# Side Chain by Side Chain: A Minibinder for V-type ATP Synthase Subunit F

The target was subunit F of a V-type ATP synthase from Planctomycetota, or possibly one domain of it. The site was a largely hydrophobic surface made of helices, strands and the loops beside them.

Target sequence: MEGKAAVLGSADFVMPFAALGLDTFPTESDAEQVQENATSILKQKYALVVVAENIARSAQVVFETTQKKATPCVVVVPFTTEPEGIATESLGTMLRMATGINILKN

The starting design was a helical minibinder of 73 residues: SLAILRKWREVLKQILVILFPGDPEALEFFEKKADEIFDEVEEEVEENPSPEAEAKLILQGLMEFIAFFLKNQ

Predicted complex (target, then binder):
């Protein structure tokens, strides 16, 4: 699988993937904004799109239009806790401690 | 419960393939580290099987991998 990858989800969800250098599309959870971002992702021709489970239903409306094509491969990532919950905040906090000062200075 | 963790492992491996096209040595290097980290996460999840513990352990594993990735790129 060659190409580039996009990540669609809340700001806290996408942050660790941004640290890996992936293109991230932070979105609020309302269907209109999710679908606007999903449409933008399709125009940029990604090979892989990672989607947070809490917005996957709204994004599916857009990504259904490409199901007969080989790309993008859309993968939904489940959470075991609420999306605005402790796990996402904890990861964002840890990432900021590890990389935040260097990002601002460099 | 291990289904969620294994889905995250699968996604991470797909991301690594995207990040290292045509560089099997770099891909293998980072895949081995990811497997080391998430093998330990699986053991810890099995010892502490709750959804909250699993989520925290998965996120800690991701953070450990990201730190390793940033140091070695």
């Amino acid at each position: 699988m060659e190409g580039k990858a996009a990540v669609l989800g809340s700001a806290d969800f996408v942050m660790p993937f941004a640290a890996l250098g992936l293109d991230t599309f932070p979105t609020e959870s309302d269907a209109e904004q999710v679908q606007e971002n999903a449409t933008s992702i399709l125009k940029q021709k990604y090979a892989l799109v990672v989607v947070a489970e809490n917005i996957a239903r709204s994004a599916q409306v857009v990504f259904e239009t490409t199901q007969k094509k080989a790309t993008p491969c859309v993968v939904v990532v489940p959470f075991t806790t609420e999306p605005e919950g402790i796990a996402t905040e904890s990861l964002g906090t840890m990432l900021r401690m590890a990389t935040g000062i260097n990002i601002l200075k460099n | 419960s291990l289904a969620i963790l294994r889905k995250w492992r699968e996604v991470l491996k797909q991301i690594l393939v995207i990040l290292f096209p045509g560089d099997p040595e770099a891909l293998e290097f980072f895949e081995k580290k990811a497997d080391e980290i998430f093998d330990e996460v699986e053991e810890e999840v099995e010892e502490n099987p709750s959804p909250e513990a699993e989520a925290k352990l998965i996120l800690q594993g991701l953070m450990e991998f990201i730190a390793f990735f940033l140091k070695n790129q």

Every structure here was a computed model of the two proteins together, and every binding outcome a prediction rather than a measurement. Each candidate was made from the best design so far, the incumbent, and compared with it.

## 1. Positions 8 and 55

The first candidate changed tryptophan 8 to tyrosine and alanine 55 to methionine, and was predicted to underperform the starting design. The edits sat in the binder's first and third helices, respectively. Neither design could be placed reliably on the target, so contacts offered no explanation. The start remained the incumbent.

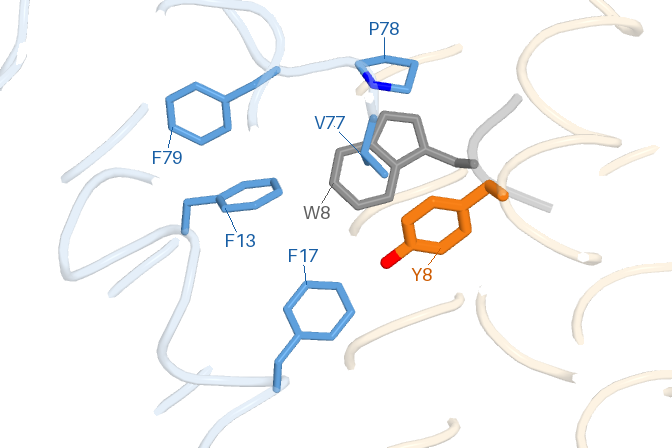
Tryptophan 8 to tyrosine near target Phe13, Phe17, Val77 and Pro78, with the old side chain gray, the new one orange and target residues blue. Throughout, dashed lines are the polar contacts of just the one model drawn; the text follows the consensus of the predictions, so the two can differ.

## 2. Positions 59 and 69

Changing leucine 59 to tyrosine and phenylalanine 69 to tyrosine greatly improved predicted binding. The binder now took a well-defined position, its third helix setting Tyr59 against target Leu95 and Tyr69 against target Leu20.

Tyrosine offers a broad ring for packing and a hydroxyl that tolerates water, which may have suited the edges of a hydrophobic patch. Neither edit could be credited alone, and both were carried forward.

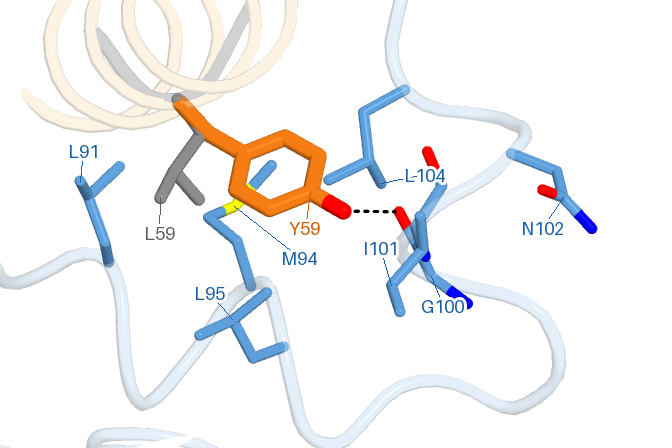
Leucine 59 to tyrosine, with target Leu91, Met94 and Leu95.

## 3. Positions 59 and 69

With tyrosine 59 changed to serine and tyrosine 69 to alanine, predicted affinity fell steeply. The rings had rested on target Leu95 and Leu20, and without them the binder's placement became uncertain. Such short side chains probably could not reach those leucines, though the cost of each edit was unclear. Both tyrosines stayed.

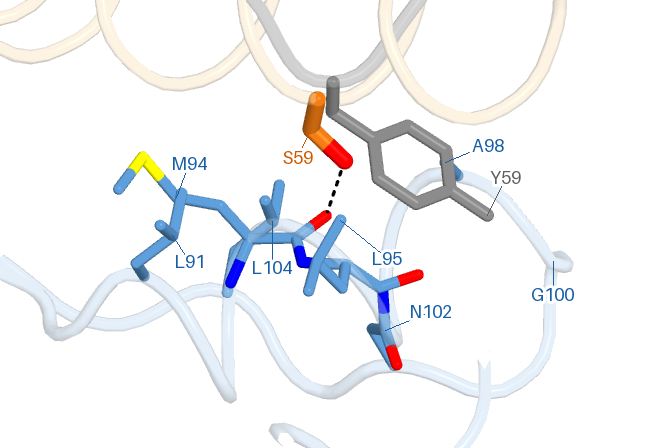
Tyrosine 59 to serine, with target Leu91, Met94, Leu95 and Ala98.

## 4. Position 66

Versus the incumbent, the candidate changing isoleucine 66 to valine was predicted to be the stronger binder. Both versions of this third-helix residue lay against target Pro16 and Leu20. The binder shifted, and its Ile18 lost contact with target Gly3.

Valine is one carbon smaller, so it may have let the helix settle more comfortably against the same partners. Val66 was kept.

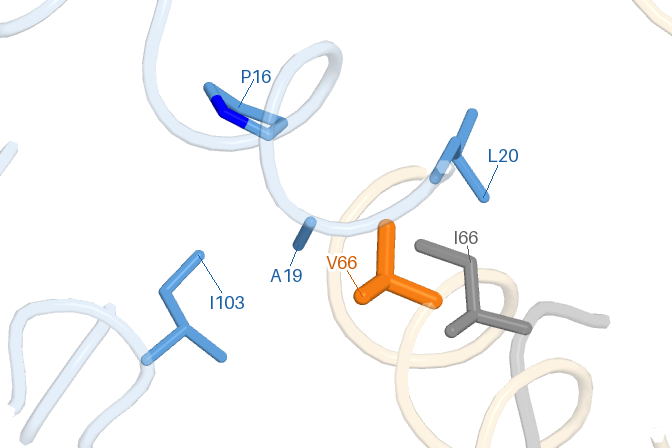
Isoleucine 66 to valine, with target Pro16, Ala19 and Leu20.

## 5. Position 15

The binder with isoleucine 15 changed to lysine fell far short of the incumbent in predicted binding. Ile15, in the first helix, had nestled against target Phe17 and Leu22, whereas the candidate had no dependable placement. Burying a charge among those nonpolar side chains would probably cost lysine its surrounding water with little in return. Ile15 stayed.

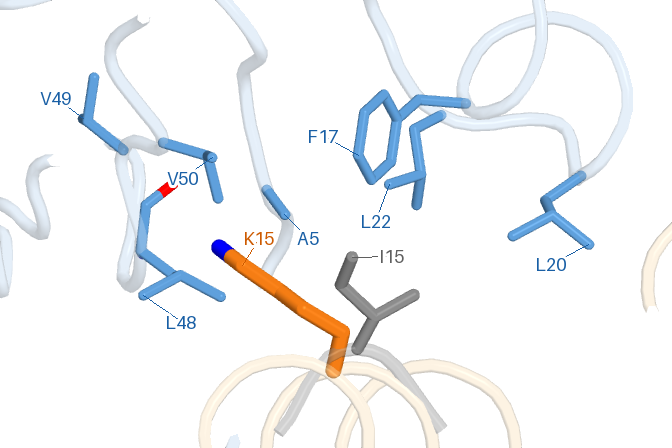
Isoleucine 15 to lysine, overlaid on the earlier pose beside target Phe17, Leu22 and Leu48.

## 6. Position 69

Changing tyrosine 69 to tryptophan gave a candidate expected to underperform the incumbent. Tryptophan still met target Leu20, but the binder moved. The larger double ring gained no new partner and may have been harder to accommodate. Tyr69 was retained.

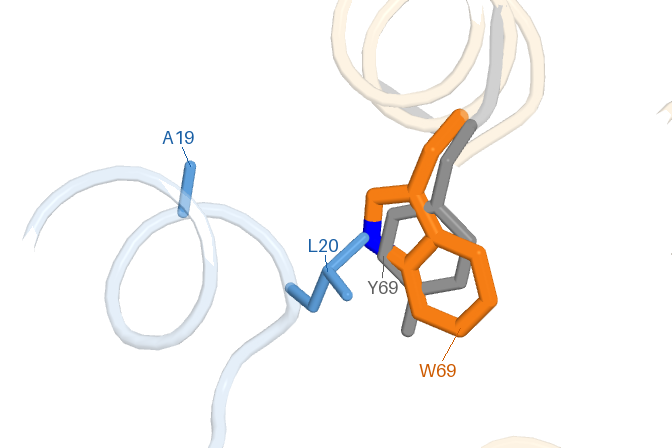
Tyrosine 69 to tryptophan, with target Ala19 and Leu20.

## 7. Positions 11 and 63

Changing valine 11 to tryptophan and methionine 63 to leucine severely compromised predicted binding. In the first helix, Val11 had fitted against the target's strand residues Val50 and Val77, while Met63 in the third had touched target Pro16. The candidate could not be positioned with confidence.

Crowding by tryptophan in a valine-sized space was a plausible cause, but the leucine may have contributed. Neither edit was kept.

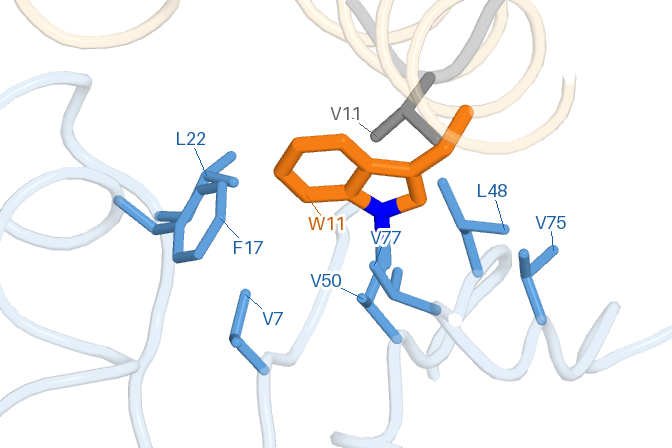
Valine 11 to tryptophan, with target Phe17, Val50, Val75 and Val77.

## 8. Position 64

When glutamate 64 was changed to alanine, computed affinity dropped sharply. Glu64, in the third helix, had made no consistent contact with the target, yet the candidate lost its well-defined placement. The contacts did not explain this, although the glutamate might have supported the binder's own fold or charge balance. It stayed.

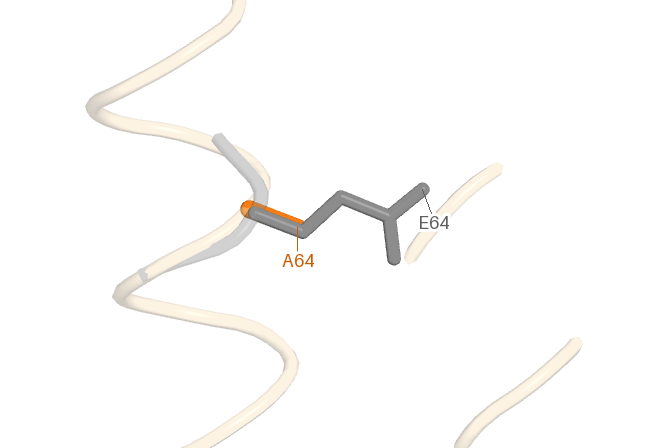
Glutamate 64 to alanine, with no target residue near enough to draw.

## 9. Positions 12 and 60

Versus the incumbent, the candidate changing leucine 12 to valine and glutamine 60 to tryptophan was predicted to bind about equally well. Neither position, in the first and third helices respectively, engaged the target steadily before or after. The binder shifted and its Ile18 regained target Gly3, but the large new ring apparently found nothing useful to cover. The incumbent stood.

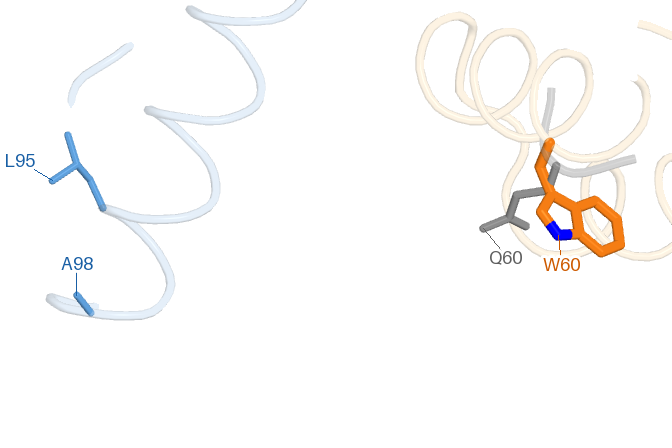
Glutamine 60 to tryptophan, with target Leu95 and Ala98.

## 10. Positions 59 and 60

The binder with tyrosine 59 changed to phenylalanine and glutamine 60 to lysine roughly matched the incumbent in predicted binding. Tyr59 by now lay against target Pro16 and Phe79, and phenylalanine kept both partners. Position 60 still had none, and a shift separated binder Ile18 from target Leu48.

This suggested that the ring at 59 mattered more than its hydroxyl in this design. Neither edit was adopted.

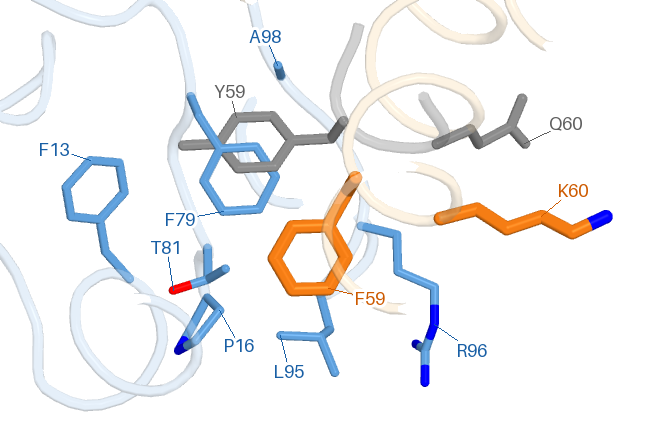
Tyrosine 59 to phenylalanine and glutamine 60 to lysine, with target Pro16, Phe79 and Leu95.

## 11. Position 58

Changing isoleucine 58 to threonine produced a candidate predicted to outperform the incumbent. Neither side chain at this third-helix position held a lasting target contact. The binder did shift, however, and its neighboring Tyr59 gained a hydrogen bond to the backbone of target Asp12.

The smaller, more polar residue probably acted indirectly, by adjusting how the helix sat. Thr58 was carried forward.

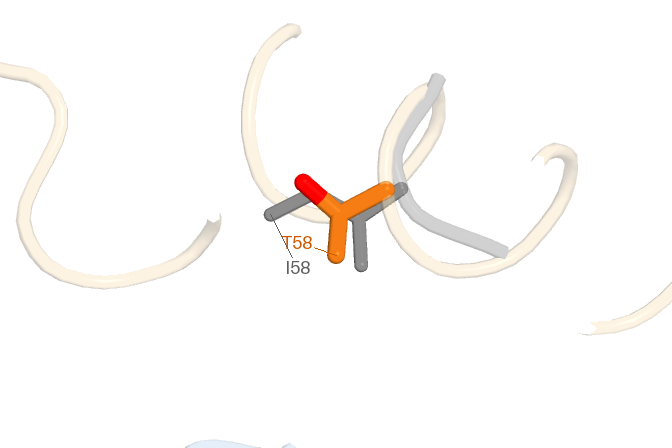
Isoleucine 58 to threonine, with no target residue close enough to show.

## 12. Position 70

Changing leucine 70 to aspartate weakened modeled binding. Both residues, near the end of the third helix, only grazed target Ala19, but the binder moved and its Tyr59 lost the hydrogen bond to target Asp12. Aspartate is charged and favors helices less than leucine does, and either property might have hurt beside this nonpolar surface. Leu70 stayed.

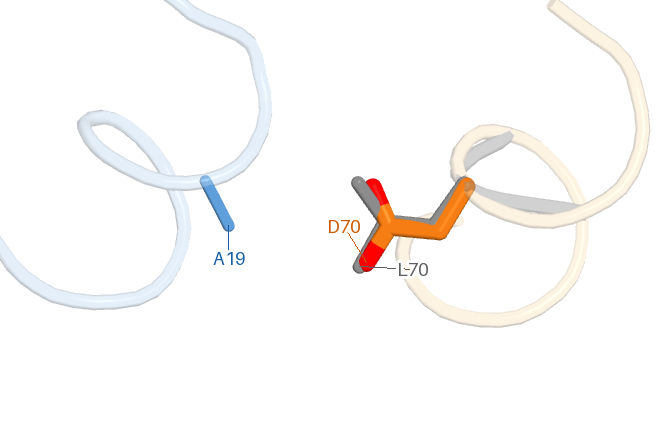
Leucine 70 to aspartate, with target Ala19.

## 13. Positions 67 and 70

With alanine 67 changed to glutamine and leucine 70 to phenylalanine, predicted affinity fell a long way. Ala67 in the third helix had contacted target Met97, whereas glutamine found no steady partner. Phe70 pressed more fully on target Ala19 than leucine had, but the pose shifted, parting binder Val11 from target Val75 and breaking the bond between binder Tyr59 and target Asp12.

One closer contact apparently could not offset these losses, which either edit might have caused. Both were dropped.

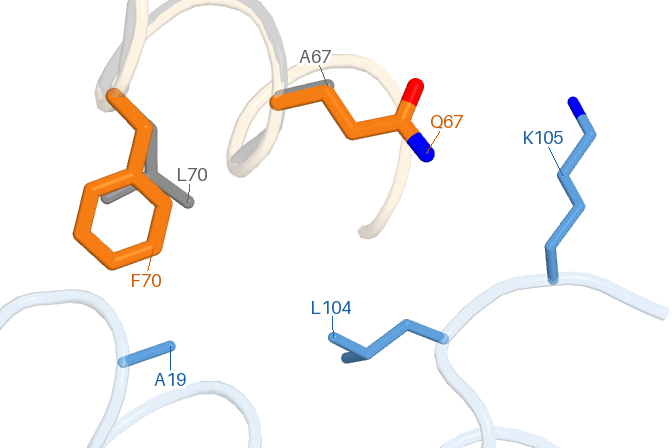
Alanine 67 to glutamine and leucine 70 to phenylalanine, with target Ala19, Leu104 and Lys105.

## 14. Position 66

Against the incumbent, the candidate changing valine 66 to phenylalanine was predicted to be the weaker binder. The ring kept target Pro16 and Leu20 and also reached Phe17. Elsewhere, binder Leu62 lost target Pro16, and binder Tyr59 lost both its packing against target Phe79 and its hydrogen bond to Asp12.

Valine had now ranked above two larger residues, suggesting that bulk here interfered with the fit of the surrounding helix. Val66 remained.

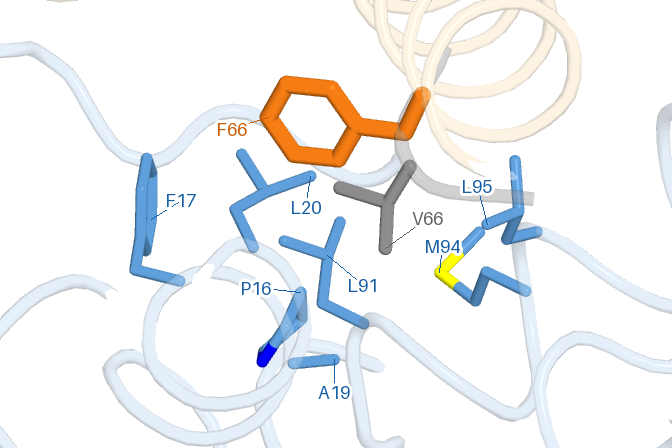
Valine 66 to phenylalanine, with target Pro16, Phe17 and Leu20.

## 15. Position 8

The binder with tryptophan 8 changed to tyrosine was predicted to outbind the incumbent. Tryptophan had lain against target Phe13, Phe17 and Val77. Tyrosine lay against Val77 and Pro78 instead, and preserved a hydrogen bond to the Pro78 backbone. Binder Val11 lost target Val75, and binder Tyr59 lost its bond to target Asp12.

The smaller ring may have fitted better beside the target's loop, though the contacts alone did not explain the gain. This edit had also appeared in the first candidate, whose poorer result could have reflected the accompanying Met55 or the different background. Tyr8 was kept.

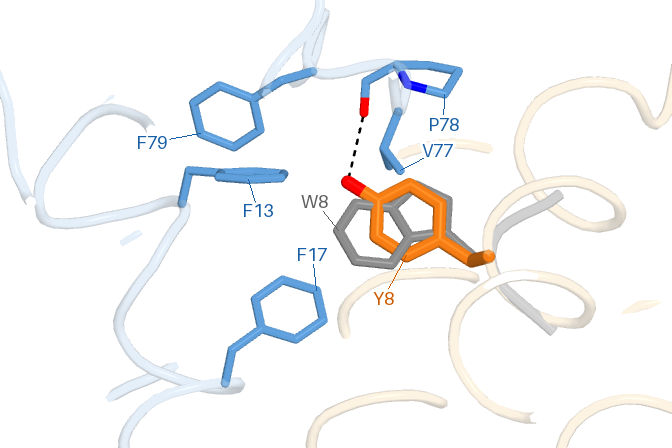
Tryptophan 8 to tyrosine, with target Phe13, Phe17, Val77 and Pro78.

## 16. Position 67

Changing alanine 67 to leucine gave a candidate expected to bind about as well as the incumbent. In this design alanine only brushed target Ala98, and leucine made similarly light contact with target Leu91 and Met94. The extra hydrophobic surface was probably too little buried to help. Ala67 stayed.

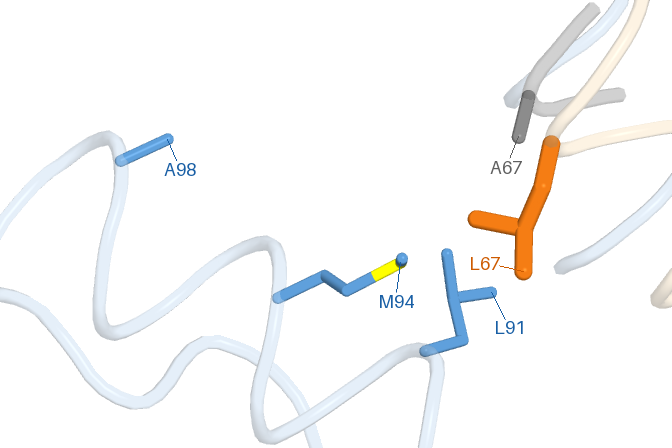
Alanine 67 to leucine, with target Leu91, Met94 and Ala98.

## 17. Position 63

Changing methionine 63 to phenylalanine left predicted binding essentially unchanged. Both side chains contacted target Pro16, while the ring traded target Leu91 and Met94 for Met15 and Leu95. One set of hydrophobic partners seemed about as useful as the other, and Met63 was retained.

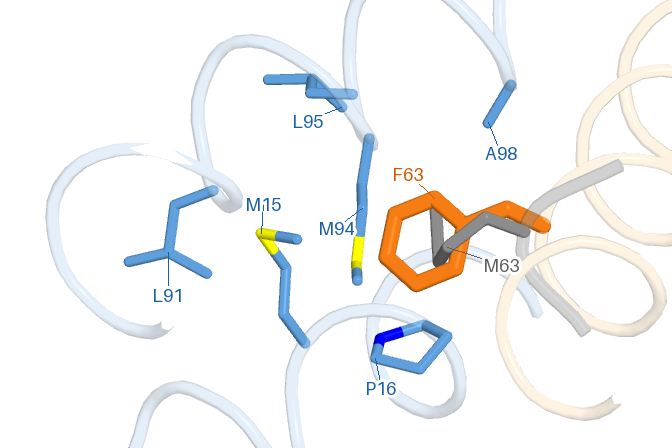
Methionine 63 to phenylalanine, with target Met15, Pro16, Leu91, Met94 and Leu95.

## The final design

Candidate 15 was the best of the series: SLAILRKYREVLKQILVILFPGDPEALEFFEKKADEIFDEVEEEVEENPSPEAEAKLTYQGLMEFVAFYLKNQ

It carried tryptophan 8 to tyrosine, isoleucine 58 to threonine, leucine 59 to tyrosine, isoleucine 66 to valine and phenylalanine 69 to tyrosine. It was predicted to bind far better than the start, through a confidently modeled interface.

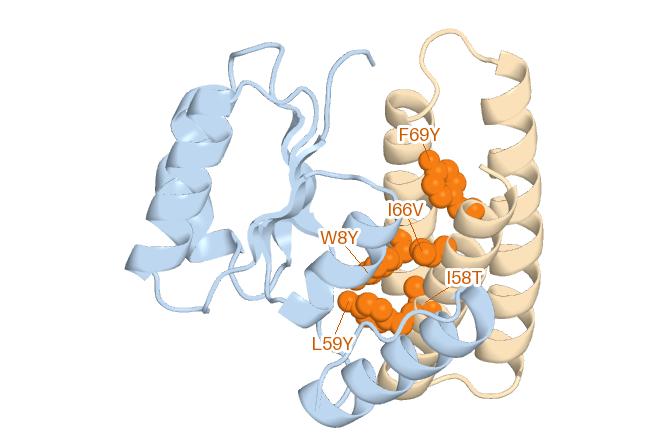
The whole final complex, with the target pale blue, the binder pale orange and side chains that differ from the start as orange spheres.

## What this target wants from a binder

The predictions favored a hydrophobic face built from two helices. On the binder's first helix, Ile4, Lys7 and Tyr8 gathered around target Pro78, with tyrosine preferred to tryptophan at 8 once the other edits were in place. Binder Val11 met target Val50 and Val77, and binder Ile15 met target Phe17 and Leu22, both apparently suited to branched, nonpolar side chains. Binder Ile18 and Leu19 extended the face to target Leu48 and Leu22, respectively.

On the third helix, the predictions favored an aromatic ring at 59 against target Phe79, methionine or phenylalanine at 63 against target Pro16, and a small valine at 66 against target Pro16 and Leu20. Tyrosine was preferred to tryptophan at 69, and binder Leu62, Phe65 and Leu70 completed the face. Threonine at 58 and glutamate at 64 were favored despite having no steady target partner.

The models argued against lysine at 15, aspartate at 70, extra bulk at 66 or 69, and removing the rings at 59 and 69 together. Tryptophan at 11, glutamine at 67 and phenylalanine at 70 also looked risky, though each was tested only alongside another edit. Overall, the predictions favored side chains sized to let both helices rest on the target at once.